User: The target is a Bacillaceae sporulation protein of the YlmC/YmxH family: MRLRDISSREVIDRSHGQKLGTPGALDVVIDETTGSIKEFVFPTSPALPFKKRQKEWSVPWDNIEQIGEDFIIIRS

The starting nanobody, numbered sequentially like the target, is: QVQLQESGGGLVQPGGSLRLSCAASGFTFSDYHMSWVRQAPEKGLEWVSTISKSSSEKYYKDSVKGRFTVSRDNAKNTLYLQMNSLKPEDAAQYYCARDEYTSDGFTYDEDYLRGQGTQVTVSS

Folding the sequences together gives this model.
């Protein structure tokens, strides 16, 4: 599984019933001691040239329920 | 012209069942993932369920999992939602929605192509 492959998948929060969109710029936070993934970082809104992003959104790895072929399912 | 038409809503008692249908036209239905979303009064749109284009993946909001079943018939261009064990909190306008596909860039927080909806009312 490659990070660029999952950045095109649609994120769904099944706890709150939200389709959050496709992350155009998926990032991760890594524990530099162990190399383990701690969090996925998703944009919650598009970046606009004249506006600050409203929020970047970090999801702990434990809250990623499933990575499907076309979808990422989270619980928040 | 792309069109989605929901039907099958109505008034039911708690614990009752309804089956919603969504007739699709004007596009190649089998090429798109489809979703059900709902809106209660004074609330935003809430995602309920998604089914992949081949039906190989089905996902549900936590509060409806085990009670609702999404399905589709690609030969009939129709999306379905079987709703069992209905609760007052399920009362809403239900919309079928075509998931938009993009190869690059941003996508939307919610489906923007949807029908007029069908009302589900649950009252004791």

All structures and binding outcomes here are predicted, and none is measured.

What is the expected binding outcome of Ser52→Asn + Asp109→Asn + Asp111→Trp?

Reply: Probably much improved binding, so this mutant becomes the template. The starting nanobody has no reliable placement on the target. Now Asn52 in CDR2 hydrogen-bonds to target Asp70. In CDR3, Asn109 rests on target Gln18 and bonds to the backbone of target Lys19, while Trp111 lies against that lysine. The mutations arrive together, so none gets sole credit.

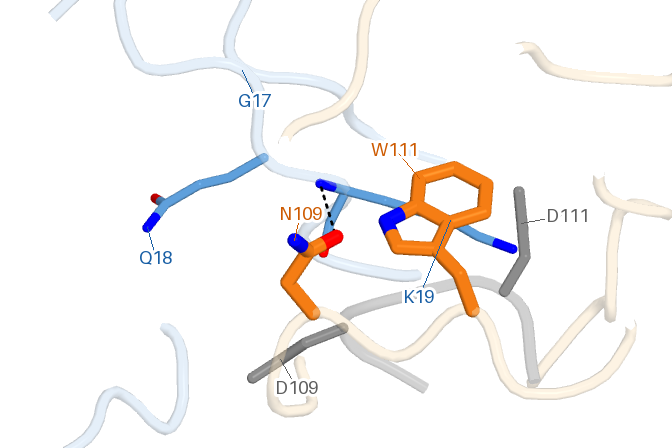
Asp109→Asn + Asp111→Trp near target Gly17, Gln18 and Lys19, with the old binder overlaid on the new pose (old side chains gray, new orange, target blue). Dashes in these pictures mark polar contacts in a single prediction; some don't hold up in repeat predictions, and the text doesn't count them.

User: If we make Thr50→Ile, do we lose affinity?

Reply: No, predicted affinity rises, and Ile50 joins the template. Both side chains at this CDR2 position touch target Ile12 and Phe71, but isoleucine has no hydroxyl and probably suits that greasy patch better. Binder Asn52 also gains contact with target Phe71.

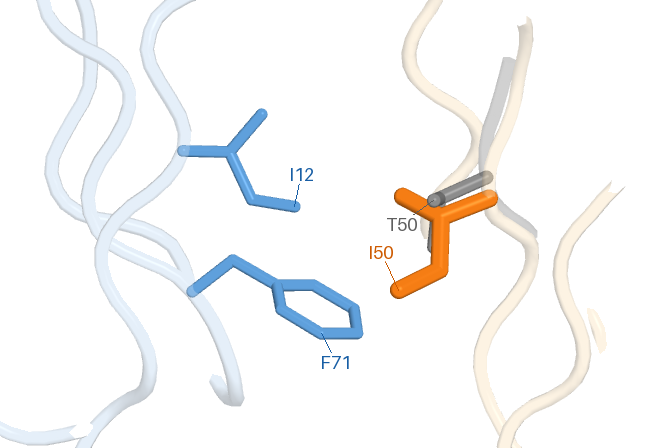
Thr50→Ile beside target Ile12 and Phe71.

User: Say we engineer Glu57→Asn into the binder. Gain, loss, or no real change?

Reply: A predicted loss, so Glu57 stays. This CDR2 glutamate lies against target Gly68 and Glu69 and bonds to the backbone of Glu69 and Asp70, despite their like charges. Asparagine makes only a hydrogen bond to target Glu69, perhaps because it is too short to fit the loop in the same way.

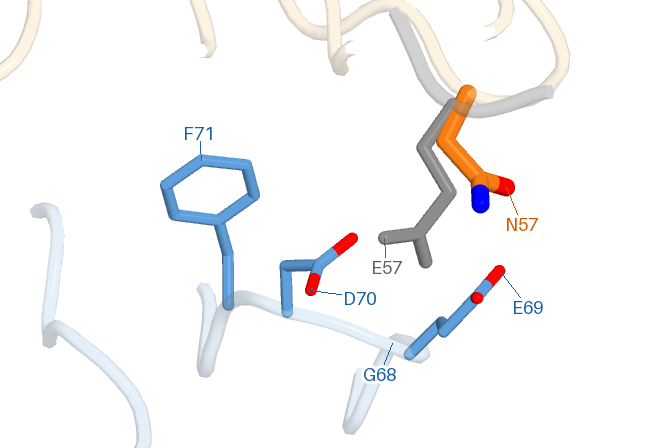
Glu57→Asn beside target Gly68, Glu69, Asp70 and Phe71.

User: Does Glu100→Tyr make this binder stickier?

Reply: No, it is predicted to be less sticky, and the template keeps Glu100. Either residue at this CDR3 position bonds to target Lys19 through its own backbone. The mutant even adds contacts elsewhere, so the contacts do not explain the decline.

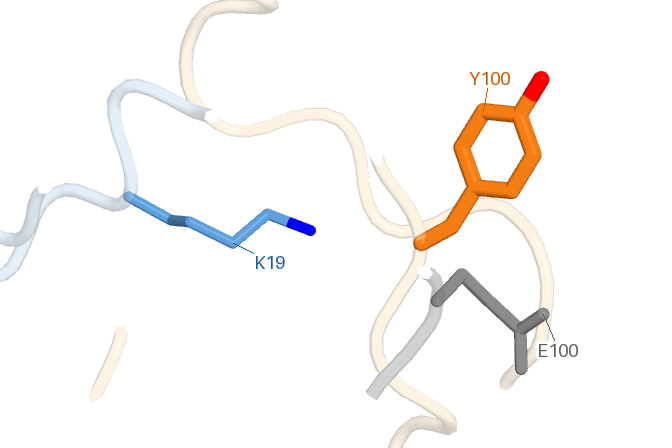
Glu100→Tyr beside target Lys19.

User: Does binding survive Asp104→Ser + Tyr108→Val + Asn109→Asp intact?

Reply: Yes, predicted binding is about the same, and the template is unchanged. In CDR3, position 104 only grazes target Thr22 either way. Valine gives up Tyr108's hydrogen bond to target Gln18 and its packing against Gln18, Leu48 and Pro49. Aspartate loses Asn109's hold on target Gln18 and Lys19. Why these losses cost so little is unclear.

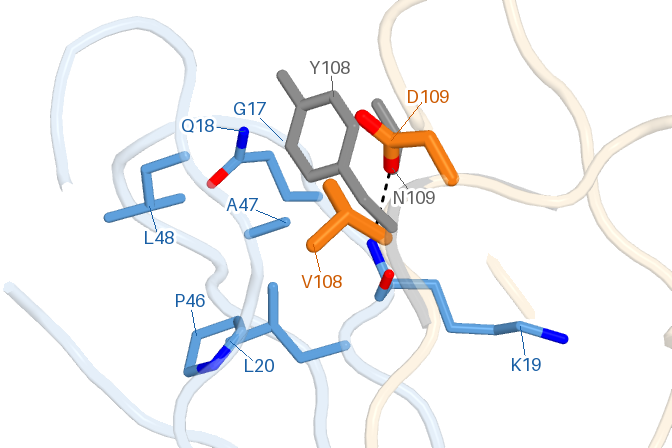
Tyr108→Val + Asn109→Asp near target Gln18, Lys19, Ala47 and Leu48.

User: What is the expected outcome of Thr107→Gly?

Reply: Probably improved binding, and Gly107 is carried forward. This CDR3 position keeps its backbone hydrogen bond with target Leu20 and adds one with Ala47. Next door, binder Phe106 trades contact with target Ser45 and Pro46 for Pro43 and Thr44, and loses a backbone bond to Thr22. Glycine's small size and flexibility may let the loop settle closer.

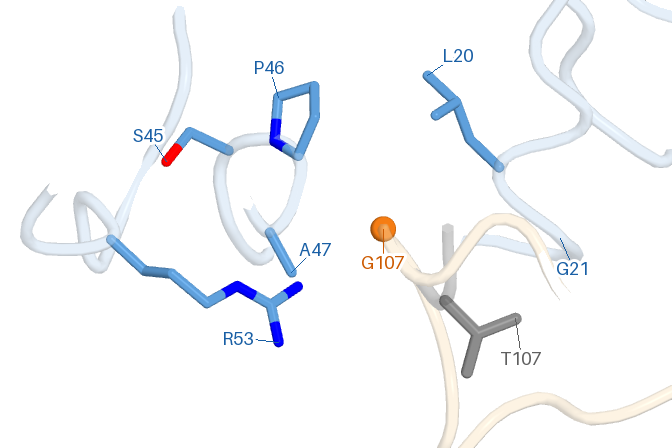
Thr107→Gly near target Leu20, Gly21, Pro46 and Ala47.

User: If we make Asp104→Leu, does affinity fall?

Reply: No, computed affinity improves, and Leu104 enters the template. Neither residue touches the target consistently. Nearby, binder Phe106 exchanges packing against target Thr44 for a hydrogen bond from its backbone. An indirect effect on CDR3 is possible, but the contacts offer no clear cause.

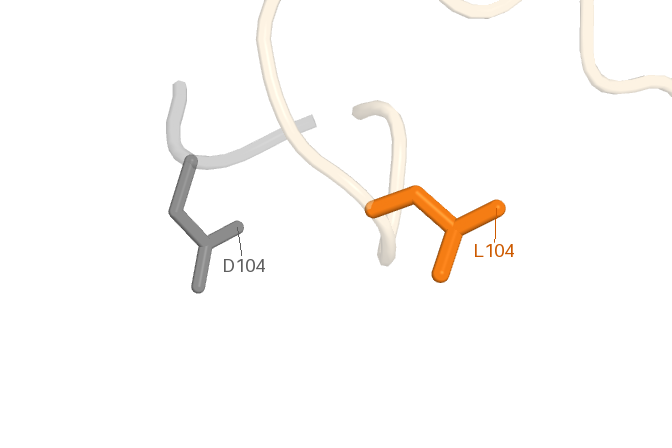
Asp104→Leu, with the old binder overlaid on the new pose and no target residue close enough to draw.

User: Suppose we introduce Tyr59→Arg. Gain, loss, or no real change?

Reply: A large predicted loss, so Tyr59 stays. This CDR2 tyrosine lies against target Gln66, Phe71 and Ile73. Arginine still reaches Gln66 and Ile73, and hydrogen-bonds to the former, but leaves Phe71. A flexible, charged side chain is probably a poor substitute for a ring on this largely hydrophobic surface.

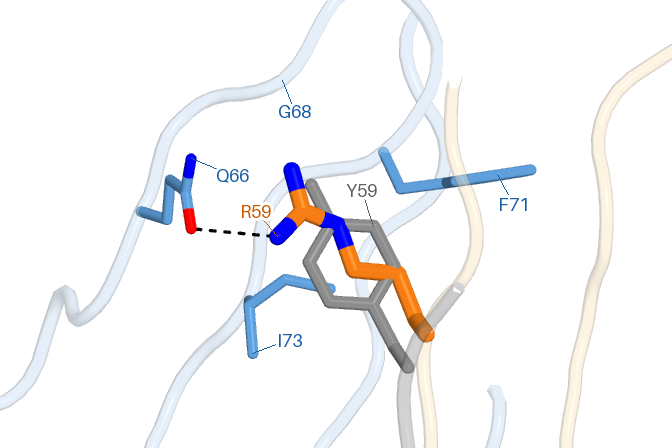
Tyr59→Arg beside target Gln66, Phe71 and Ile73.

User: Does Phe106→Ile make the nanobody stickier?

Reply: No, it is modelled as less sticky, and Phe106 is retained. Phenylalanine nestles among target Val11, Leu20, Gly21, Thr22, Pro23, Phe42 and Pro43, whereas isoleucine merely brushes Ala47. Binder Gly107 also loses its backbone bonds as CDR3 rearranges. The ring appears to anchor the loop in a way that hydrophobicity alone cannot.

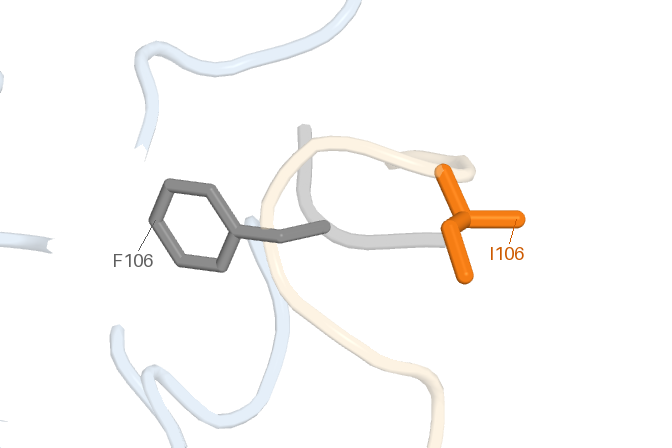
Phe106→Ile, with the old binder overlaid on the new pose and no target residue near enough to show.

User: Does binding come through Lys58→Ile intact?

Reply: Yes, it is expected to be essentially unchanged, and the template keeps Lys58. Although both its CDR2 neighbours engage the target, neither lysine nor isoleucine makes a lasting contact here, which probably explains the tolerance.

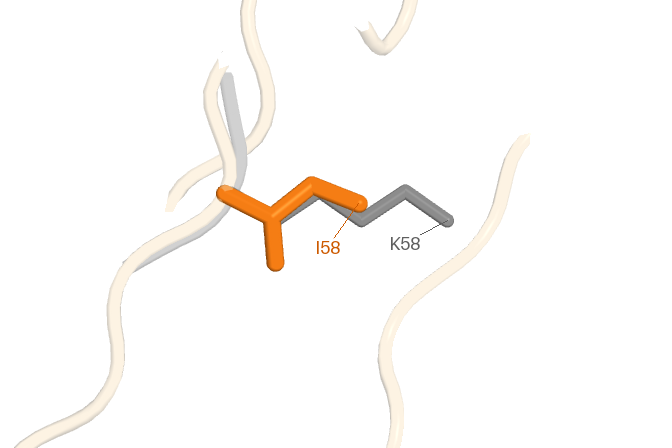
Lys58→Ile, with no target residue close enough to draw.

User: What should we expect from Asn109→Leu?

Reply: Probably greatly diminished binding, so Asn109 stays. Leucine still touches target Gln18, but its side chain cannot hydrogen-bond to the backbone of Lys19. Binder Trp47 also loses contact with Gln18. The earlier mutant containing Asp109 lacks that bond too and fares about as well as its template, so placing a greasy group beside polar atoms may be part of leucine's cost.

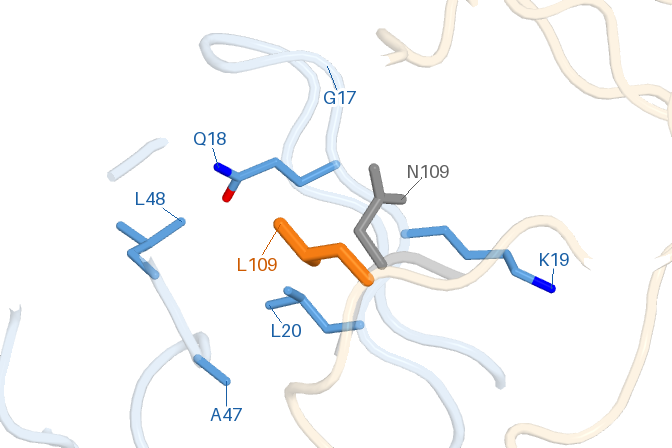
Asn109→Leu near target Gly17, Gln18, Lys19 and Leu20.

User: If we make Tyr59→Pro, do we lose affinity?

Reply: Yes, predicted affinity falls, and the template stands. Proline keeps contact with target Phe71 and Ile73 but not Gln66, and binder Phe106 slips away from target Val11 and Leu20. Like arginine, proline covers only part of tyrosine's patch, suggesting that spanning all of it matters.

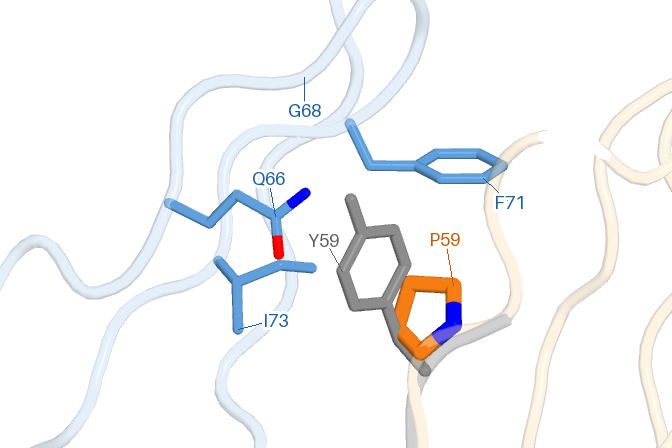
Tyr59→Pro beside target Gln66, Phe71 and Ile73.

User: Say we put in Ile50→Thr. Gain, loss, or no real change?

Reply: A large computed loss, so Ile50 remains. Threonine still touches target Ile12 and Phe71, but binder Asn52 loses its contact with Phe71. This reversal supports the inference that the patch prefers a fully nonpolar partner.

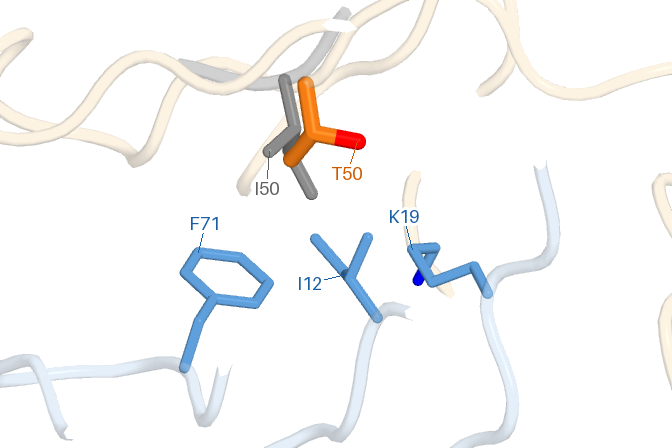
Ile50→Thr near target Ile12, Lys19 and Phe71.

User: Does Phe106→Gln + Gly107→Gln + Tyr108→Gln make the binder stickier?

Reply: No, it is predicted to be less sticky and is not carried forward. Gln106 and Gln107 only skim target Ala47, giving up the ring's packing and glycine's backbone bonds. Gln108 loses tyrosine's contacts with target Ala47 and Arg53, and binder Asn109 lets go as well. The cost cannot be assigned to any one mutation.

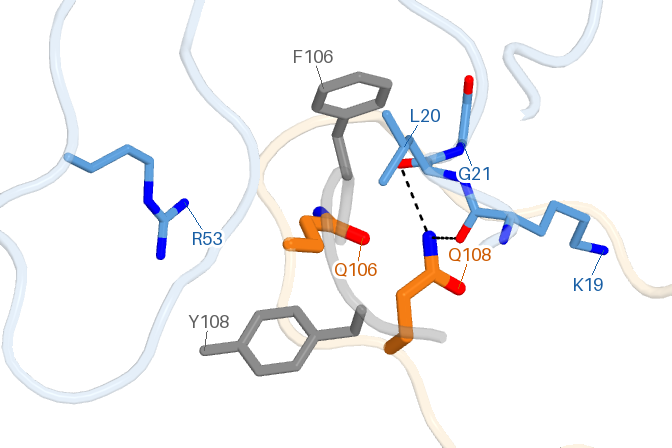
Phe106→Gln + Tyr108→Gln near target Lys19, Leu20, Gly21 and Arg53, with the old binder overlaid on the new pose.

User: Does binding survive Glu57→Asp + Phe106→Pro + Gly107→Phe intact?

Reply: No, predicted binding weakens sharply, and the template is kept. Phe107 takes over much of Phe106's site, including target Val11, Leu20 and Phe42, while Pro106 touches target Pro23, Pro43 and Thr44. Asp57 keeps the bonds to the target's Glu69 and Asp70 backbone, but binder Asn109 loses its contacts. Refilling the hydrophobic site is evidently not enough in this combination.

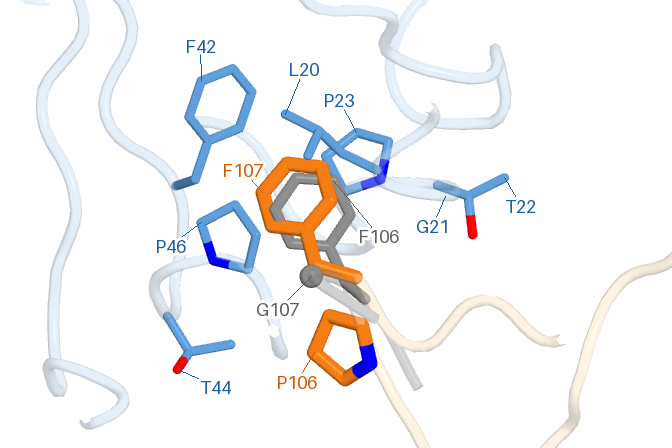
Phe106→Pro + Gly107→Phe near target Leu20, Thr22, Pro23 and Phe42.

User: What is the expected outcome of Glu57→Asp alone?

Reply: Probably much weaker binding, so Glu57 stays. Aspartate keeps glutamate's contacts with target Gly68, Glu69 and Asp70 and adds Phe71, while binder Phe106 loses its bond to target Thr44. These changes do not readily explain so large a drop. Since asparagine also falls short, glutamate's extra length may allow a less strained fit.

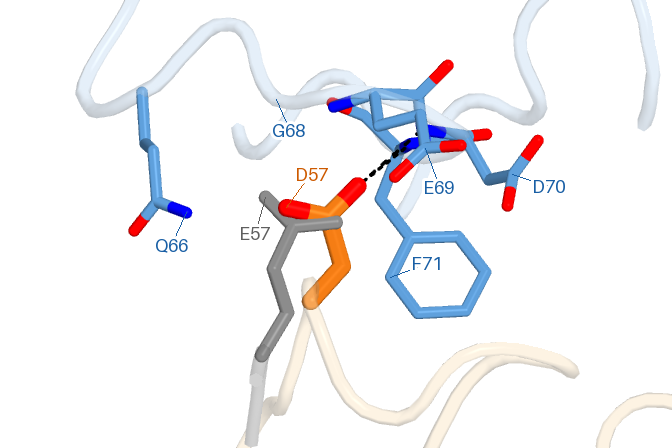
Glu57→Asp beside target Gly68, Glu69, Asp70 and Phe71.

User: If we make Gly107→Glu, do we lose affinity?

Reply: Yes, modelled affinity falls steeply, and Gly107 is retained. Glutamate loses the backbone bonds to target Leu20 and Ala47, and binder Phe106 comes away from target Val11, Leu20 and Gly21. There is probably little room for a side chain here while the neighbouring ring is seated.

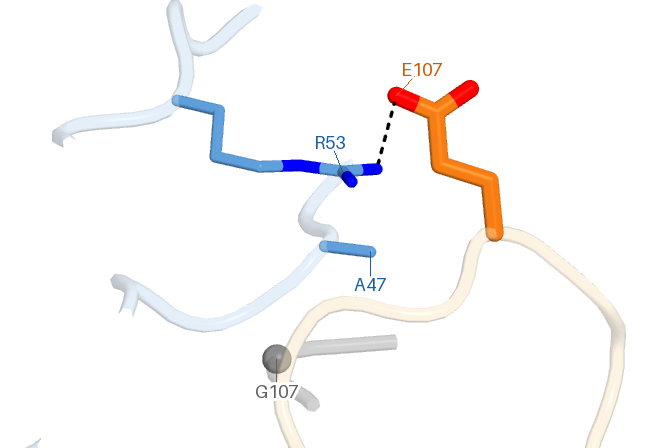
Gly107→Glu near target Ala47 and Arg53, with the old binder overlaid on the new pose.

User: Which design is best overall, and what does this target want?

Reply: The best carries Thr50→Ile + Ser52→Asn + Asp104→Leu + Thr107→Gly + Asp109→Asn + Asp111→Trp. It has a confidently modelled interface and is predicted to bind far better than the start.

Its sequence is: QVQLQESGGGLVQPGGSLRLSCAASGFTFSDYHMSWVRQAPEKGLEWVSIINKSSSEKYYKDSVKGRFTVSRDNAKNTLYLQMNSLKPEDAAQYYCARDEYTSLGFGYNEWYLRGQGTQVTVSS

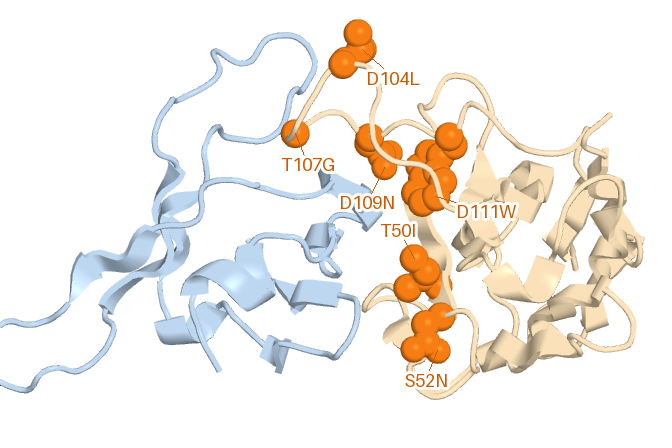
The whole final complex, with the target pale blue, the binder pale orange and side chains that differ from the start as orange spheres.

In CDR2, the predictions favor covering the hydrophobic surface around target Phe71, with nonpolar Ile50 and aromatic Tyr59. They also favor Glu57 reaching the backbone of the target's acidic loop, despite the like charges.

In CDR3, they favor aromatic Phe106 among target Val11, Leu20 and Phe42, followed by Gly107 bonding backbone to backbone. Leucine is preferred to aspartate at 104, and glutamate to tyrosine at 100, for unclear reasons. Polar Asn109 suits the target backbone at Lys19.

Binder Asn52 and Trp111 also make contacts, as do framework Trp47 and the salt bridges from binder Asp62 to target Arg14 and Arg75 and from binder Asp99 to target Lys19, but no mutant isolates their contributions.

The predictions argue against threonine at binder position 50, shorter side chains at 57, arginine or proline at 59, removing the ring at 106, adding bulk at 107 and leucine at 109.